The target was a Ysc84 actin-binding domain-containing protein from Phycisphaerales.

Target sequence: MKKQMKAVLGLGVLGAGLGGCAATGLTPEAYEITKAECQATVTHLSNTEIEFDGLVKSSHAWAVFPGEFSGIHYIVGGGGSDGLIYNNSGEVLGYSRHARINLGLGFFGQYADFVIFFPNEEALNAFQEGNWSVGGEAGWGILGLAASGQQSFTEVHEFVSDPRSGGGAGVYLTFDNFSYNDIDTAMSE

Starting minibinder sequence: MFKYFLVTIKEGDEVYRAAVKIPANQVFKATDYPGIKIEIEEISEKEFYSEKLKIIRERYPDFEIQ

The two are predicted to dock like this:
């Protein structure tokens, strides 16, 4: 039985919008631990979620952001995470940082695993160009359920796991930015 | 740049801990709510990854960490 936890989260104050969360400063220790968590997350979801397993098998590539936080506290919220991008052979292609702002109403927070599936090379290339931004998408949270707006550059599929923790209720618009670098660049810069 | 937090959530007899990272330009806060006690402690990057390893081992006990 999943435990329902209520998390009340504050807003991050954004400076110049969603930009500036570059995919850099990745230390070797952070990379190895992030890689371990991503591998464990994908393995677990592939074994327990038939929809997820089907997406892994049919997609050109995917990006895994384990333990991503997202929430809203009154009218403003935010969140973020980092993650790794994999090709369809399960090899790491690169590193991404995700930043989000939520504008709306509610008291909702979620700590869950977030995955983006790229159906083809064109969708992946768009993401890999860096500074991939999505704005004004609808998002909402209900006790034990999570959904967010969709990126519209190309057709991608977003998957959100059952929350590790989270609760509350809210409706909001999401504004997202994803950066990207290959691993060597992420570590050297 | 990120800021790193250890979040402790207590509801009745249940306690949950989460290691959370947030973009450094965001403010991370908790508000009191009836029946739930939330504590947020800002921690170092090193402490964050130490906690992350504990979470991985607890959540995925059969997964081998390299």

All structures and effects on binding were computed, not measured, and reflect how a prediction model judged each interface.

## Step 1

In p.Tyr33His/p.Arg59Trp, the binder lost a loop tyrosine that grazed target Lys6 and a helix arginine that paired with target Asp113 beside the like-charged Arg164. Predicted binding was reduced. The variant could not be placed reliably, leaving the cause open.

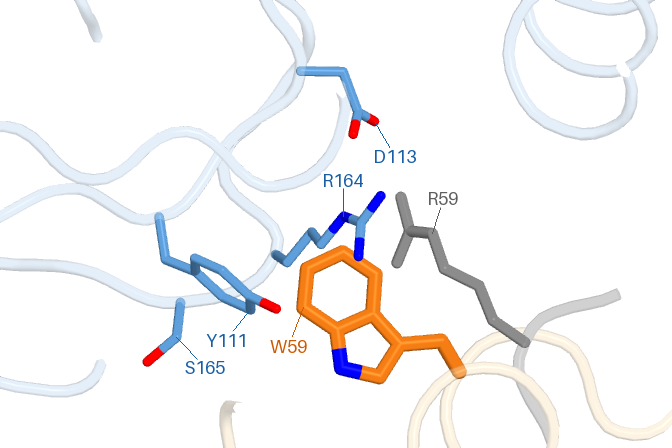
p.Arg59Trp overlaid on the earlier pose, with the old side chain gray, the new one orange, and target residues including Asp113 and Arg164 blue. Only one of the repeated predictions is pictured each time, with dashes for its possible hydrogen bonds; only those that persist from model to model count as bonds in the text.

## Step 2

The starting design next received p.Pro23Asn/p.Phe28Lys/p.Lys29Tyr/p.Phe63Trp. Pro23 had touched target Ala99, Phe28 target Phe69, Lys29 target Gly10 (faintly), and Phe63 the target helix around Ala40. The variant scored far below the start. Its binding geometry was uncertain, and no one substitution could be blamed.

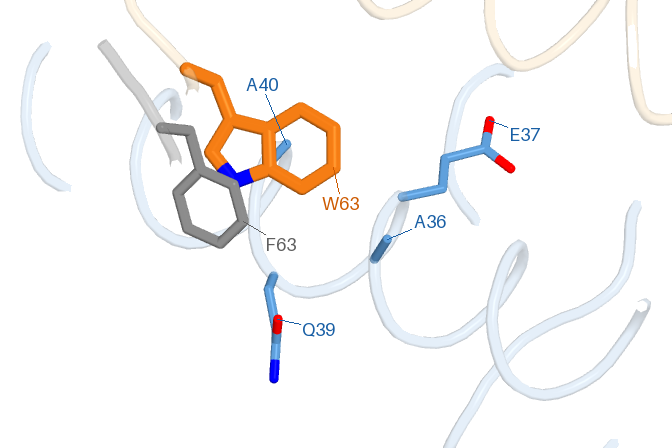
p.Phe63Trp with target Ala36, Gln39 and Ala40.

## Step 3

The substitution p.Ala18Met lengthened a side chain on the binder's second strand that lay against target Tyr111. Predicted binding improved, making this the best design so far. Met18 kept the same partner, and its flexible chain may have covered the aromatic ring better.

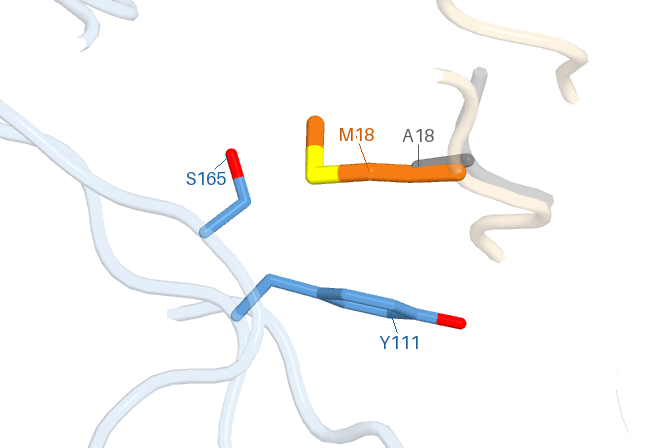
p.Ala18Met with target Tyr111 and Ser165.

## Step 4

With p.Phe28Trp, a binder loop residue resting on target Phe69 was enlarged. This was predicted to weaken binding greatly. No dependable placement emerged, but the indole may have been too bulky for the site.

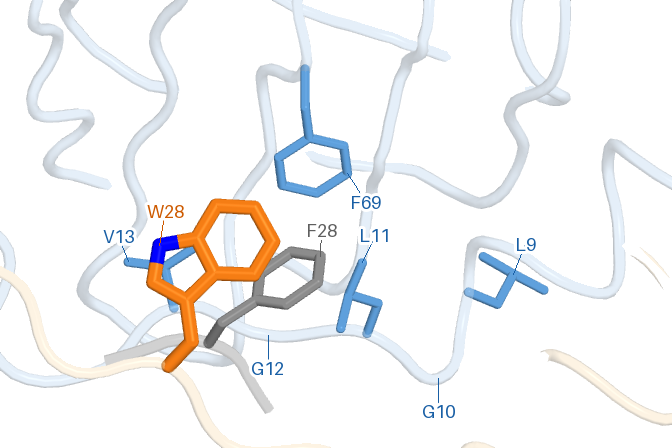
p.Phe28Trp with target Leu11, Val13 and Phe69.

## Step 5

Before p.Gln26Ala/p.Tyr49Phe, binder Gln26 hydrogen-bonded to the backbone of target Gly79 and Arg100, while Tyr49 touched target Ala30 and Ile33. The pair was predicted to be strongly deleterious and left the pose unresolved. Both substitutions removed hydrogen-bonding groups, and either loss could have mattered.

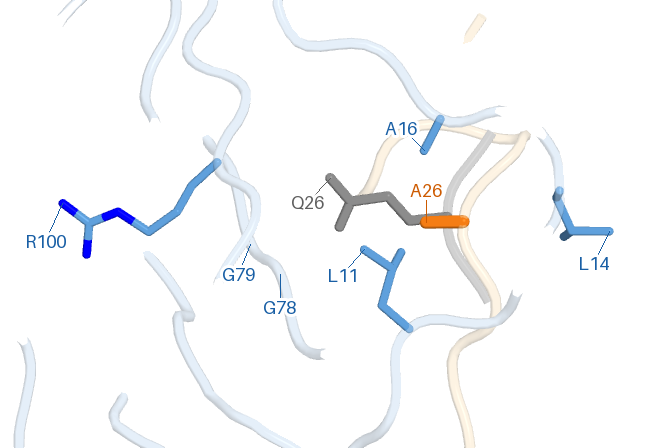
p.Gln26Ala overlaid on the earlier pose, with target Gly79 and Arg100.

## Step 6

The binder methionine against target Tyr111 was replaced in p.Met18Val. Predicted binding fell sharply, and the complex could not be modelled with confidence. Valine branches close to the backbone and may have fitted less easily than either alanine or methionine.

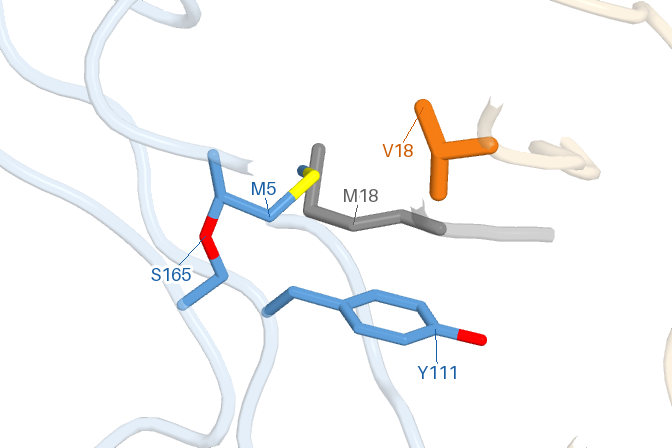
p.Met18Val with target Met5, Tyr111 and Ser165.

## Step 7

Next came p.Asn25Phe/p.Lys52Glu. Binder Asn25 had touched target Ala16, and helix residue Lys52 had met target Ile33 and formed a salt bridge with Glu37. The variant scored far below the best design so far. Phe25 contacted target Ala16 and Gly19, while Glu52 paired with target Arg164 but sat near Glu37. Repulsion between the acids was a plausible cost, though not tested alone.

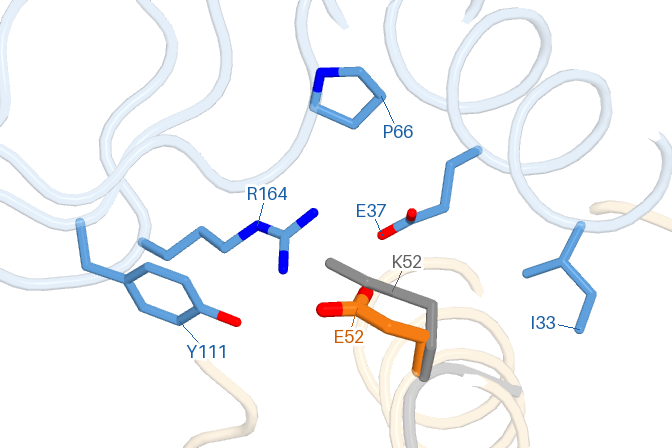
p.Lys52Glu with target Ile33, Glu37 and Arg164.

## Step 8

The pair p.Lys21Met/p.Val27Glu replaced a strand lysine salt-bridged to target Asp82 and a loop valine touching target Leu14. Predicted binding improved greatly, and both were carried forward.

Met21 lay across target Ser81, Asp82 and Arg97, and Glu27 made a backbone-to-backbone hydrogen bond with target Leu14. Target Arg97 also gained a hydrogen bond with binder Tyr4 and a salt bridge with binder Glu45, although some packing on target Ile33 and Glu37 disappeared. Removing a positive charge may have made that arginine easier to engage, but the two substitutions were not separated.

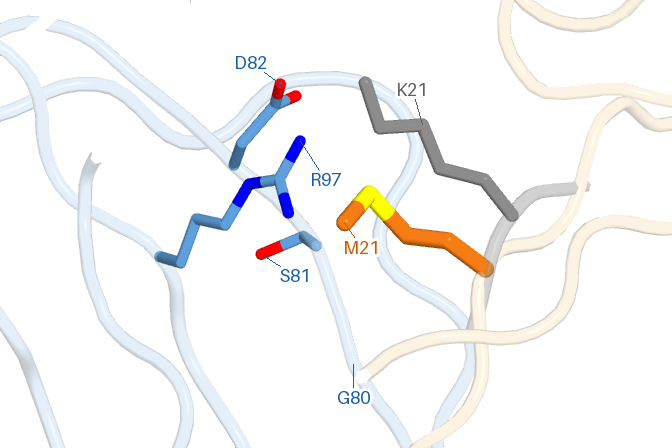
p.Lys21Met with target Ser81, Asp82 and Arg97.

## Step 9

On the binder's first strand, p.Ile9Val trimmed a residue touching target Ala7. Predicted binding was essentially unchanged, and isoleucine stayed. Val9 only brushed that alanine, suggesting that the contact contributed little.

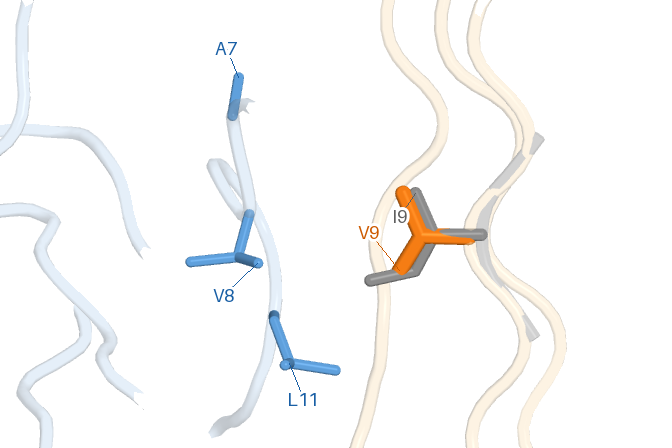
p.Ile9Val with target Ala7, Val8 and Leu11.

## Step 10

This step combined p.Gln26Lys/p.Glu27Asp/p.Ile40Lys/p.Phe63Leu. Gln26 and Glu27 had bonded to the target backbone at Arg100 and Leu14 respectively, Ile40 had touched target Leu11, and Phe63 target Gln39 and Ala40. The set was predicted to be highly deleterious.

Both hydrogen bonds vanished. Lys26 lay against target Val13 and Ile101, Lys40 had no lasting partner, and Leu63 met target Ala36. Binder Phe28 also left target Phe69, so disruption of that binder loop was a possible cause.

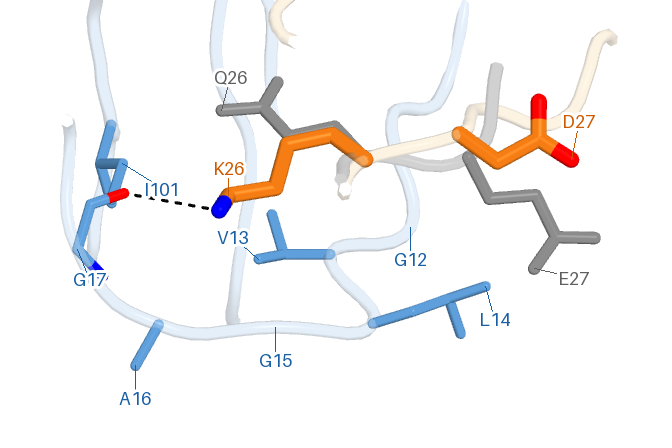
p.Gln26Lys/p.Glu27Asp with target Val13, Leu14 and Ile101.

## Step 11

The reversion p.Met18Ala shortened a side chain that now touched target Leu11 and Tyr111. It was predicted to be neutral, and methionine was retained. Ala18 still reached target Tyr111. Methionine's earlier advantage apparently depended on the rest of the design, in a way the contacts did not explain.

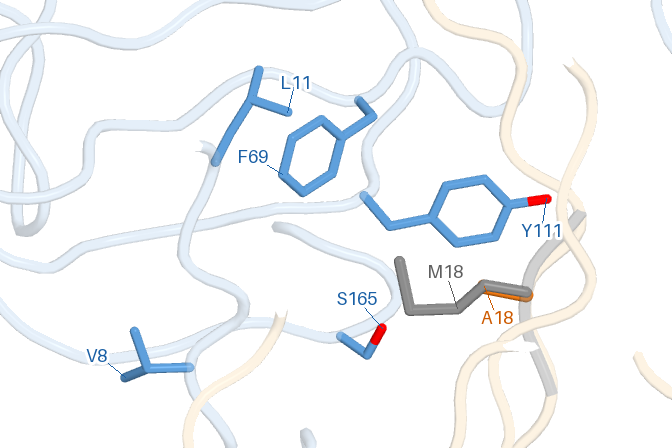
p.Met18Ala with target Leu11, Phe69 and Tyr111.

## Step 12

Four binder positions changed in p.Phe2Trp/p.Tyr16Glu/p.Phe28Leu/p.Thr31Met. On the strands, Phe2 had contacted target Cys21, Arg97 and His98, and Tyr16 had grazed target Gln4. In the loop, Phe28 had touched target Val13 and Phe69, and Thr31 had hydrogen-bonded to target Gly10 and His73. The combination was predicted to strengthen binding and became the best design so far.

Trp2 bonded to the backbone of target Gly20 and reached Ala99, while Glu16 bonded to target Ser165. Leu28 nestled against target Leu11 and Phe69, and Met31 against target His73 and Phe107. New polar and nonpolar contacts may both have helped, but individual contributions were unknown.

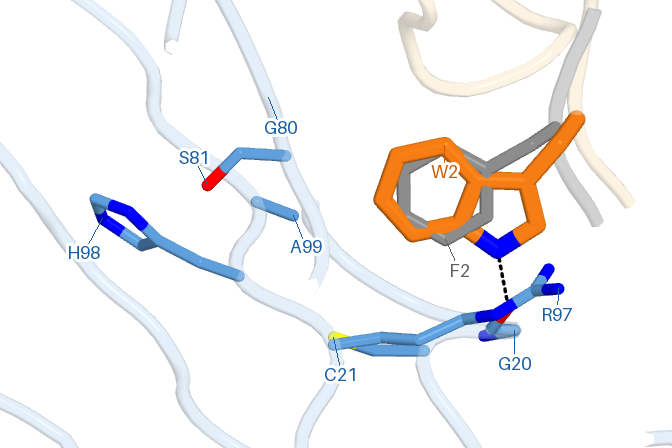
p.Phe2Trp with target Gly20, Cys21, Arg97 and Ala99.

## Step 13

In p.Pro23Leu/p.Phe63Val, the original proline had rested on target Ala99 and the phenylalanine on target Gln39 and Ala40. Predicted binding was reduced. Leu23 added contacts with target Cys21 and Ile101, and Val63 touched target Ala40 and Thr43. However, binder Trp2 and Gln26 lost their hydrogen bonds to the target backbone, perhaps displaced by the larger leucine.

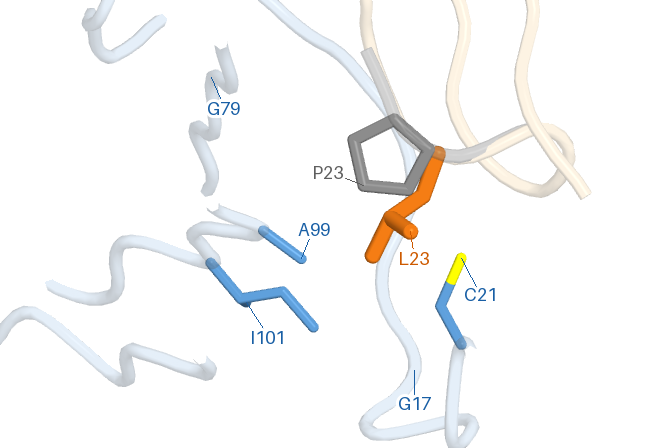
p.Pro23Leu with target Cys21, Ala99 and Ile101.

## Step 14

Here p.Phe63Val was tried alone, removing the ring beside target Gln39 and Ala40. It scored about level with the best design so far and was not kept. Val63 hardly reached target Ala40, and binder Trp2 again lost its bond to target Gly20. Both ring and bond thus seemed dispensable, implicating p.Pro23Leu in the previous decline.

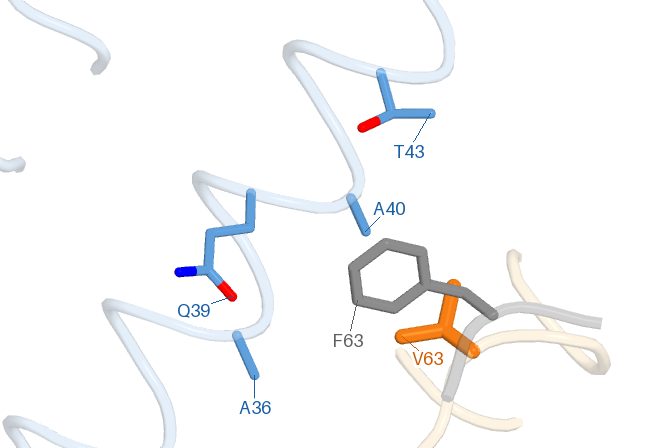
p.Phe63Val with target Gln39, Ala40 and Thr43.

## Step 15

The next set was p.Glu16Tyr/p.Ala19Val/p.Met21Ser/p.Tyr33Leu. Glu16 had bonded to target Ser165, and Ala19, through its backbone, to target Tyr111. Met21 had covered target Ser81, Asp82 and Arg97, and Tyr33 had touched target Val8. The variant scored below the best design so far.

Tyr16 lay against target Tyr111 and Ser165, and Ser21 bonded to target Arg97, but the hydrogen bonds at binder positions 16 and 19 were gone and Leu33 made no stable contact. Together, the losses may have outweighed the gains.

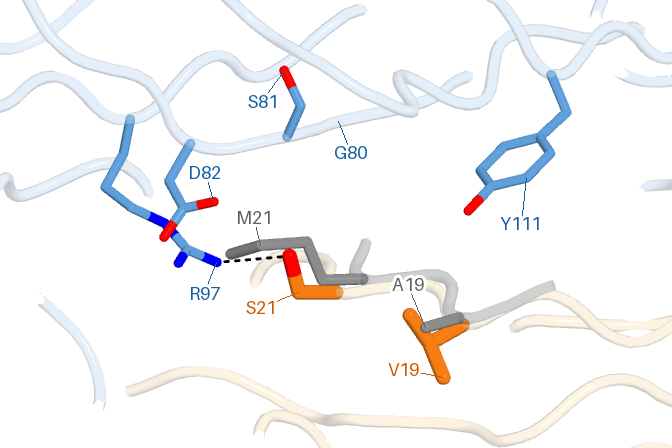
p.Ala19Val/p.Met21Ser with target Asp82, Arg97 and Tyr111.

## Step 16

Before p.Met21Arg/p.Leu28Tyr/p.Leu53Gln/p.Glu58Tyr, Met21 lay by target Asp82 and Arg97, Leu28 on target Leu11 and Phe69, and Leu53 on target Ile33. Glu58 had no regular partner. Predicted binding dropped steeply.

Arg21 paired with target Asp82 but approached target Arg97, which lost its bond to binder Tyr4. Tyr28 added target Val13, Gln53 only skimmed target Ile33, and Tyr58 stayed unengaged. Repulsion between the arginines may have contributed, consistent with step 8.

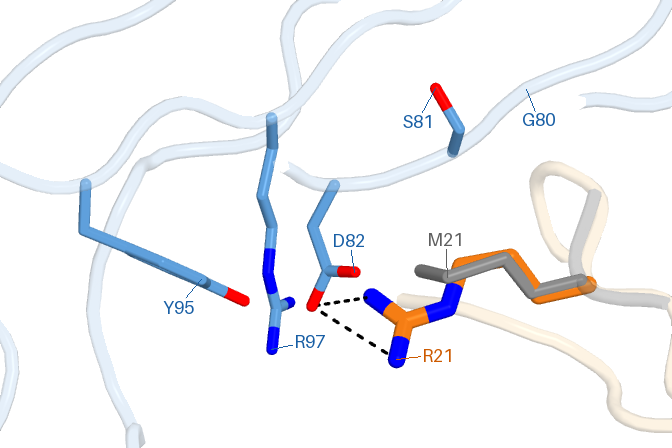
p.Met21Arg with target Ser81, Asp82 and Arg97.

## Step 17

The set p.Leu28Val/p.Ile55Ala/p.Ile56Thr/p.Ile65Leu altered four aliphatic binder residues. Leu28 had touched target Leu11 and Phe69, Ile55 had grazed target Tyr111 and Arg164, Ile56 had met target Glu37, and Ile65 target Ala36. The set was predicted to be neutral and was not adopted. Only Thr56 kept its contact. The lost packing was perhaps minor, or offset by new contacts from binder Met18 and Lys52.

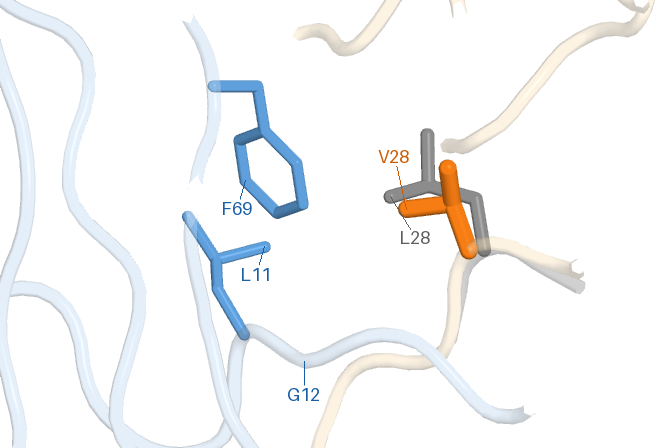
p.Leu28Val with target Leu11, Gly12 and Phe69.

## What the predictions favored

The best design overall came from step 12 and carried p.Phe2Trp/p.Tyr16Glu/p.Ala18Met/p.Lys21Met/p.Val27Glu/p.Phe28Leu/p.Thr31Met. It scored far above the start, with a confidently predicted interface.

Final sequence: MWKYFLVTIKEGDEVERMAVMIPANQELKAMDYPGIKIEIEEISEKEFYSEKLKIIRERYPDFEIQ

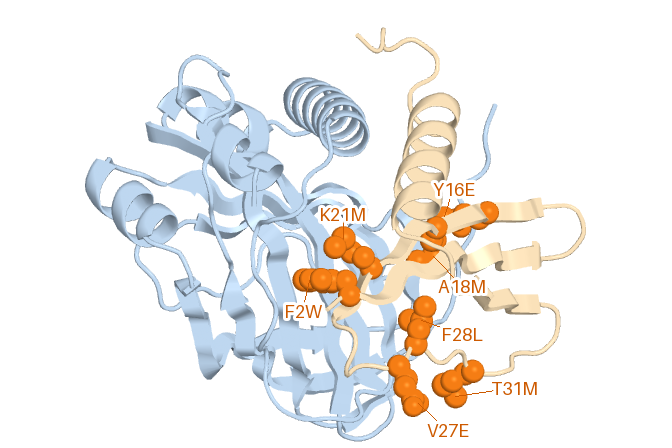
The final complex, with the target pale blue, the binder pale orange and side chains differing from the start as orange spheres.

The modelled interface centered on the binder's second strand and the following loop. The predictions favored methionine at position 18 against target Tyr111, though alanine later served as well, and proline at 23 against target Ala99. Combined substitutions pointed to an uncharged packing residue at 21 beside target Asp82 and Arg97, glutamine at 26 for bonding to the target backbone, and lysine at 52 opposite target Glu37. A moderately sized hydrophobic residue suited 28, near target Phe69. Binder Trp2, Glu16, Glu27, Leu28 and Met31 were favored only as parts of groups, while positions 9 and 63 tolerated valine.

The clearest things to avoid were valine at 18 and tryptophan at 28. Less directly, the predictions disfavored a positive charge at 21, leucine at 23, loss of the glutamine at 26 and a negative charge at 52.